Our target is a bacterial TrpR-like protein of the YerC/YecD family. The site lies along its helical C-terminal end, where charged side chains mingle with aromatic and aliphatic ones.

Here is the target sequence: MRKSQNQLNVSFKRQIEKTLAQAIADFNNLKEVNNFLKDFLTETEYEIFAKRLAVAYWLKKGRSYQNIKQNIKVSSATIAEVKQVMQKEGFKLALKKVEAEEWSNQWAERIMKFRKRIK

And here is our starting design, a 90-residue minibinder: SNNESKEEVRGFLEKLYAAAMEAGEKGDGEQALEGMAALLRKLIPQVQGRSREKAQKLLAAVEEVPSTSSKEEVRALFKALFARAFEELQ

The two are predicted to dock like this:
């Protein structure tokens, strides 16, 4: 049966992927996750992953490819790749969290600027 | 003057309230709750004394709301939070 040889490779791959996801899920706060990402990934890997999420967010906001290329410093090929995968449910969930975070950032900034004007 | 400052604060609070209510209408309840919680977490270190205590209590109230809450329940929460804030401006 050919399933046993494929299951061995697939099973191990699933195991190490699940272990990584579980480790991230078990962190207790942003500081721990940030420290892990910075230590675990090369500087280049971290930048690529962060840019991928930013591209998806800008695409959802309706920004043009030109605007995204100039500001995020990515290729048209990268933008096209992200556009394809951002429709997947796990990516959609991440984008909802990004939108909530950005909403809070915008209003925190507005509140702090307003407070400085009202002494 | 104090009256002009109070009117400016009220106007700003009305804009924030409108934005919070819009977030509760357009997004799902979970996204709106997460946004409000994140905002409060950013504000707490920036305030002191009674204001910080109030913000911490508000954060706790937001965090106690189940992520499966309906849009109506989230909107009711936001309405209650802002009604108290408007009352305190008087």
């Amino acid at each position: 049966m050919r399933k046993s040889q494929n299951q061995l490779n697939v099973s191990f791959k699933r195991q190490i992927e699940k272990t990584l996801a579980q480790a991230i899920a078990d962190f207790n706060n942003l500081k721990e996750v940030n420290n892990f990402l910075k230590d675990f990934l090369t500087e280049t890997e971290y930048e690529i992953f962060a840019k991928r999420l930013a591209v998806a967010y800008w695409l959802k906001k309706g920004r043009s490819y030109q605007n995204i290329k100039q500001n995020i410093k990515v290729s048209s090929a990268t933008i096209a790749e992200v556009k394809q995968v951002m429709q997947k449910e796990g990516f959609k969930l991440a984008l909802k969290k990004v939108e909530a975070e950005e909403w809070s950032n915008q209003w925190a900034e507005r509140i702090m600027k307003f407070r400085k004007r009202i002494k | 003057s104090n009256n002009e400052s109070k009117e400016e604060v009220r106007g700003f609070l009305e804009k924030l309230y409108a934005a919070a209510m819009e977030a509760g209408e357009k997004g799902d309840g979970e996204q709106a709750l997460e946004g409000m919680a994140a905002l409060l977490r950013k504000l707490i270190p920036q305030v002191q004394g009674r204001s910080r205590e109030k913000a911490q209590k508000l954060l706790a109230a937001v965090e106690e709301v189940p992520s499966t809450s309906s849009k109506e329940e989230v909107r009711a929460l936001f309405k209650a939070l802002f009604a108290r804030a408007f009352e305190e401006l008087q």

Every structure and every effect on binding here comes from computation, not experiment. I compare each trial with the best design so far, which I call the baseline, and substitutions are always in the binder.

We begin with A19L+D28Q. From what the model says, this pair likely diminishes binding severely. In the baseline, A19 on helix 1 rests against the target's W107, while D28, in a loop, forms a salt bridge with the target's K96. The variant can't be placed reliably on the target, so there are no new contacts to read. Crowding by leucine and loss of the charge are both plausible causes.

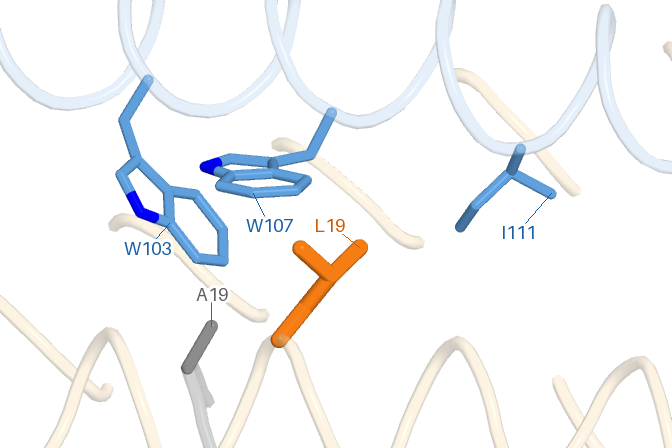
A19L is shown near the target's W103, W107 and I111, with the old side chain gray, the new one orange and target residues blue. The close-ups each come from a single predicted structure, whose polar contacts are dashed; the text counts only contacts that most of the models share.

If I had to sum up the prediction for K15M in a word, it'd be better. This helix 1 lysine only grazes the target's W107, whereas methionine lies against R110, I111 and F114. The binder's F12 also picks up the target's R115. A flexible, uncharged side chain probably suits this largely hydrophobic patch. K15M joins the baseline.

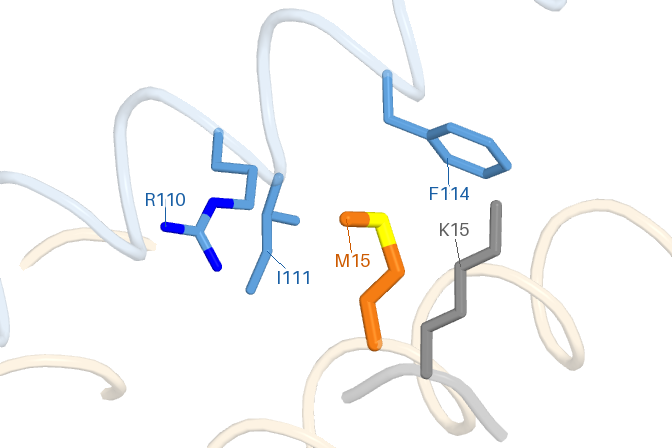
K15M appears with the target's R110, I111 and F114, the old binder laid onto the new pose.

The Q31V variant's predicted affinity is roughly maintained. On helix 2, glutamine hydrogen-bonds to the target's E99 and the backbone of K96. Valine gives up those bonds, keeps touching K96 and adds A100. Nonpolar contact may offset the polar loss, and we keep glutamine.

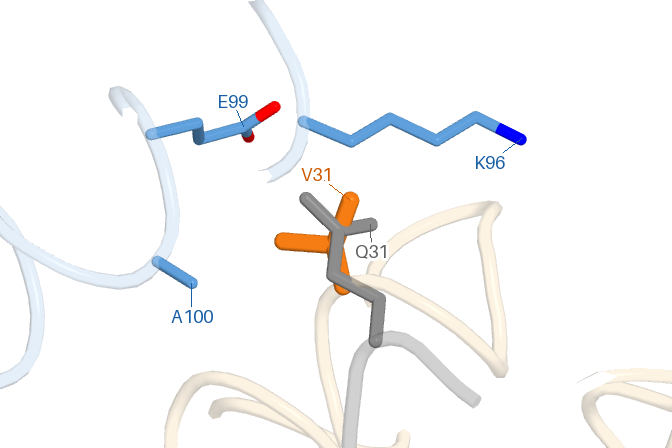
Q31V is shown with the target's K96, E99 and A100.

According to the model, A19M+D28A likely weakens binding a great deal. Methionine touches the same target residues as the baseline's alanine, W103 and W107, but the binder's M36 and L39 lose W103. The D28 salt bridge to the target's K96 disappears, as does Q31's bond to that backbone. Extra bulk may push helix 2 away, or the missing charge may loosen it; I can't separate the two. Neither substitution stays.

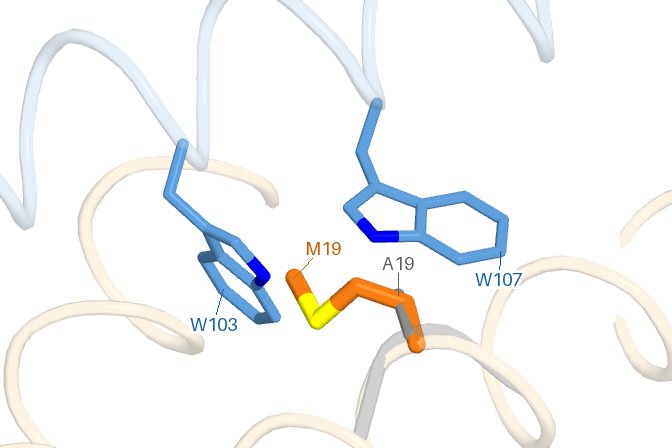
A19M is shown beside the target's W103 and W107.

My one word for the L43S prediction is neutral. Leucine on helix 2 meets the target's A108, I111 and M112, while serine just brushes I111, and the binder's M36 and V47 lose contacts too. The contacts don't explain why this costs so little. Leucine remains.

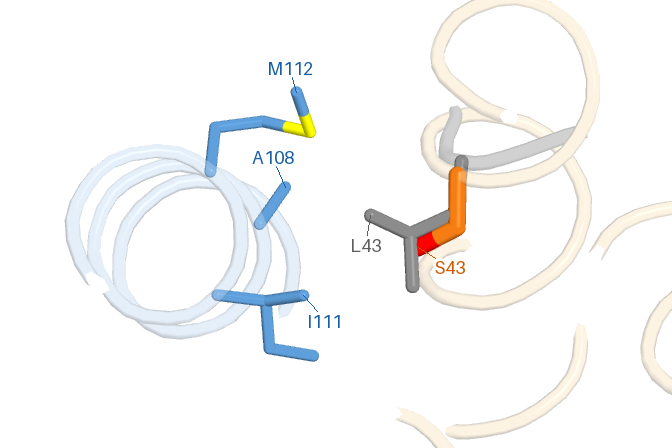
L43S appears with the target's A108, I111 and M112.

With A18K, computed affinity holds about level. Both side chains reach the target's W107 from helix 1, so lysine's length and charge apparently find no additional partner. The baseline is unchanged.

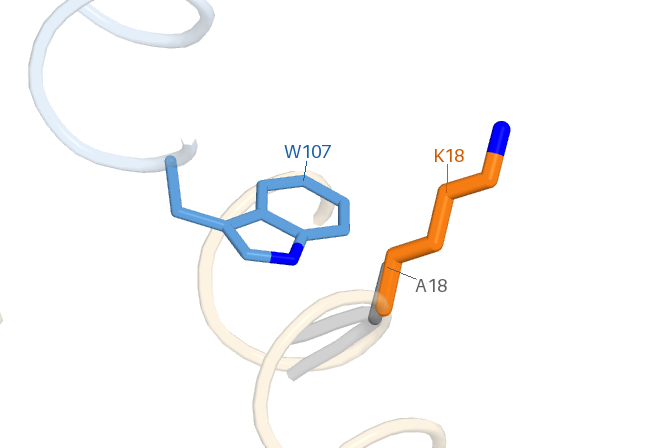
A18K is shown next to the target's W107.

The model suggests that Q31Y+G35A has little effect on binding. Tyrosine lies against the target's K96, E99 and A100, without glutamine's hydrogen bonds. One turn along helix 2, alanine settles against A100 and W103, which glycine hardly reaches, and the binder's E30 gains a salt bridge to K96. Gains and losses may cancel, and we leave the pair behind.

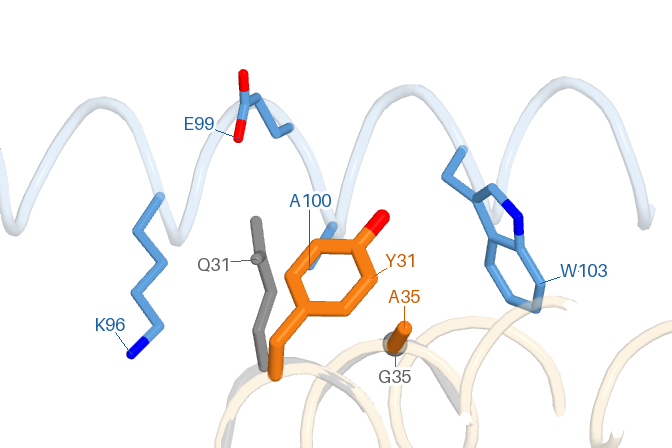
Q31Y+G35A is shown with the target's K96, E99, A100 and W103.

In a word, the prediction for E8S is neutral. In the baseline, this glutamate near the start of helix 1 only skims the target's R115 and K119, and serine skims R115 alone. There seems to be little to lose or gain, so glutamate stays.

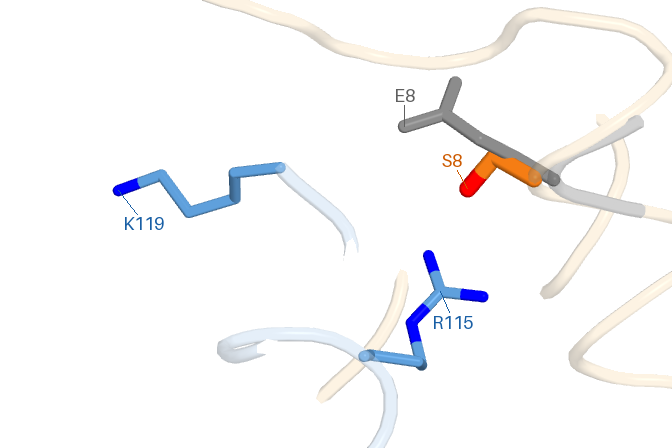
E8S appears near the target's R115 and K119.

The E22D+G35N variant's predicted affinity increases. On helix 1, the shorter aspartate preserves glutamate's hydrogen bonds to the target's W103 and W107, whose ring NH groups are natural partners for a carboxylate. Asparagine adds packing against A100 and W103. Elsewhere, the binder's E30 pairs with the target's K96 and the binder's A38 reaches A100, although hydrogen bonds to the target's E99 and S104 are lost. A closer fit may be the reason, but this trial can't credit either substitution alone. Both enter the baseline.

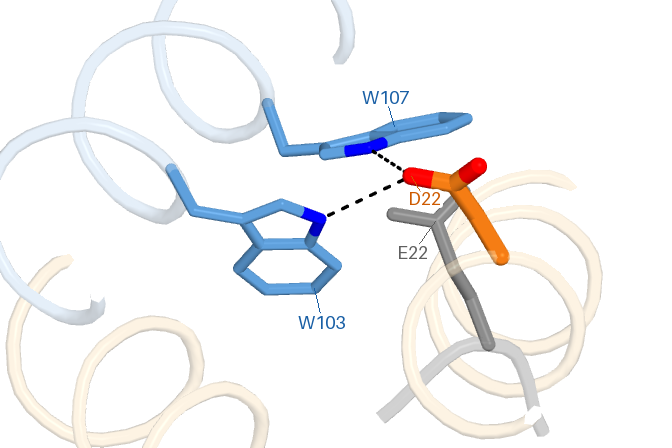
E22D is shown with the target's W103 and W107.

From what the model says, E34I likely enhances binding. Glutamate on helix 2 touches the target's A100 and forms a salt bridge with K97. Isoleucine gives up the bridge but lies against both residues and K96 as well. Lysine has a long hydrocarbon stem, and covering those stems may be worth more than an exposed ion pair. We carry E34I forward.

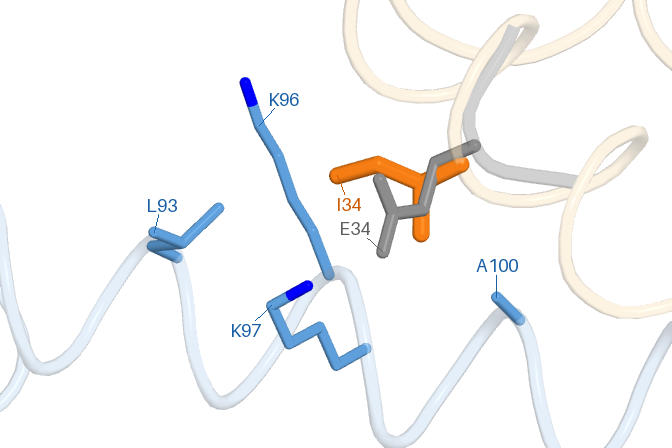
E34I appears with the target's L93, K96, K97 and A100.

I'd sum up the computed effect of K57E as neutral. Neither side chain makes lasting contact with the target from this spot on helix 3, which is probably why reversing the charge matters so little. We keep lysine.

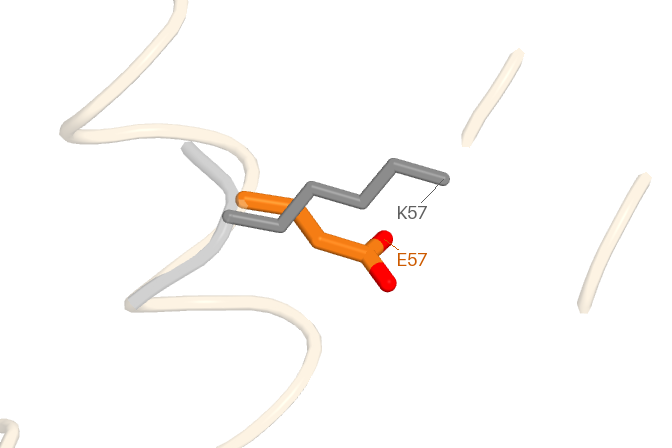
K57E is shown with no target residue close enough to draw.

For N35S, modelled affinity is about maintained. Serine rests against the target's A100 and W103 just as asparagine does, so the amide itself appears unnecessary. The baseline retains asparagine.

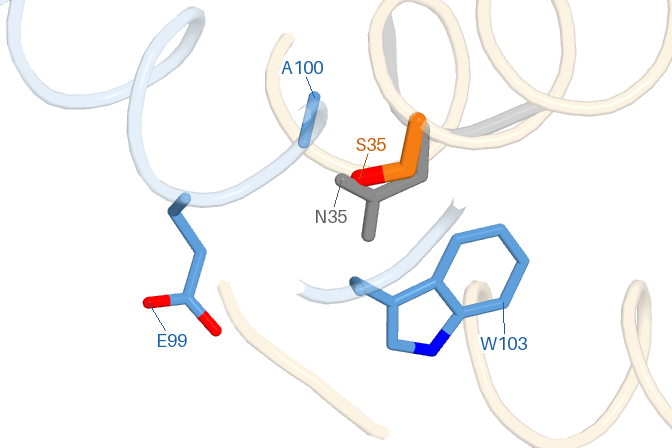
N35S is shown with the target's E99, A100 and W103.

Going by the model, S51A likely makes little difference to binding. Serine on helix 3 hydrogen-bonds to the target's R115, while alanine, lacking the hydroxyl, scarcely reaches it. Perhaps water can satisfy that arginine equally well. Serine stays.

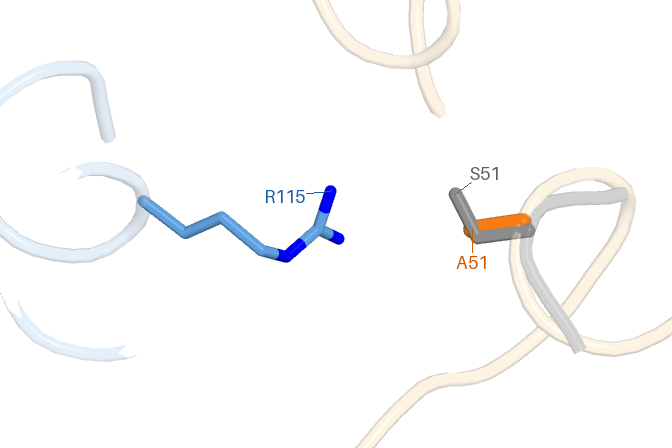
S51A appears beside the target's R115.

The one-word forecast for Q46L is neutral. At the end of helix 2, glutamine and leucine both lean on the target's M112, and in the variant the binder's E8 also meets the target's K119. Making this edge more hydrophobic apparently adds little, and the baseline stands.

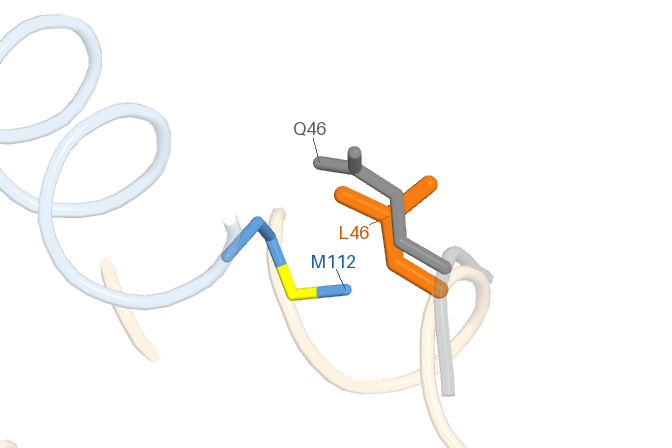
Q46L is shown next to the target's M112.

The F12Q variant's predicted affinity drops sharply. Phenylalanine on helix 1 sits against the target's I111 and R115, and glutamine keeps only R115. The losses spread: the binder's L43 and V47 come off the target's M112, and its E30 no longer packs against the target's K96. I infer that the ring anchors a hydrophobic cluster that a polar amide can't support. Phenylalanine remains.

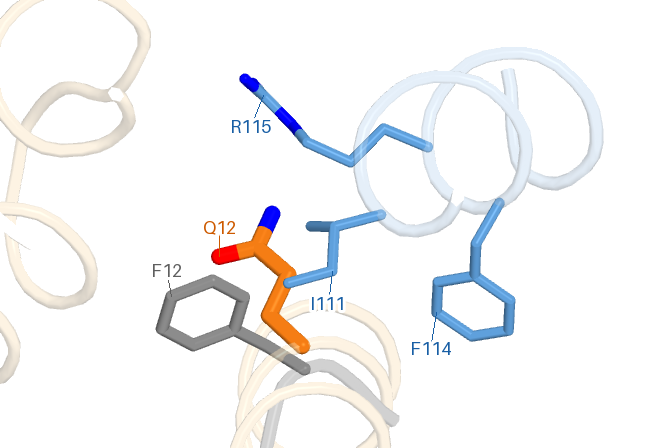
F12Q appears with the target's I111, F114 and R115.

The model says K42R likely leaves binding much as it is. From helix 2, both side chains form a salt bridge with the target's E101 and touch N105 and A108. Arginine trades packing against S104 for hydrogen bonds to S104 and N105. The shared positive charge may be what counts, and we keep lysine.

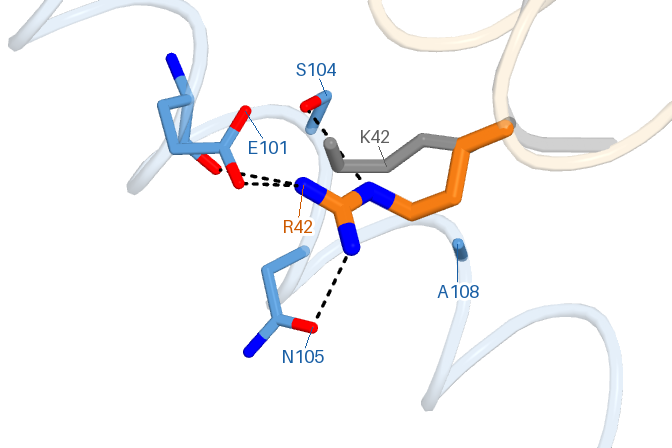
K42R is shown with the target's E101, S104, N105 and A108.

The best design overall therefore carries K15M+E22D+E34I+G35N. It is predicted to bind far better than the start, and its interface is modelled with confidence.

Here is its sequence: SNNESKEEVRGFLEMLYAAAMDAGEKGDGEQALINMAALLRKLIPQVQGRSREKAQKLLAAVEEVPSTSSKEEVRALFKALFARAFEELQ

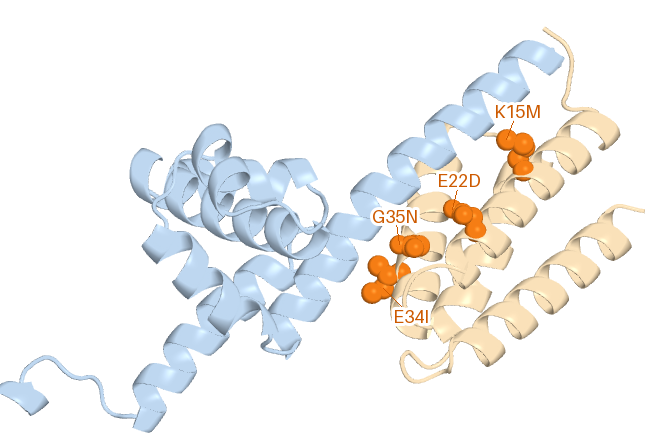
The whole final complex is shown with the target pale blue, the binder pale orange and the side chains that differ from the start as orange spheres.

So what does this target want from a binder? On helix 1, the predictions favor large hydrophobic side chains around the target's I111: phenylalanine at 12 and methionine at 15. Facing the target's W103 and W107, they favor a combination of alanine at 19, aspartate at 22 and a compact residue such as asparagine or serine at 35. At 34, they prefer isoleucine to glutamate against the target's lysine stems. The binder's L39 and a positive charge at 42 also sit in the interface, though no trial removes either, while positions 8, 18, 31, 43, 46, 51 and 57 tolerate the substitutions tried. What the predictions warn against is trading the ring at 12 for a polar side chain, and adding bulk at 19 while removing the negative charge at 28.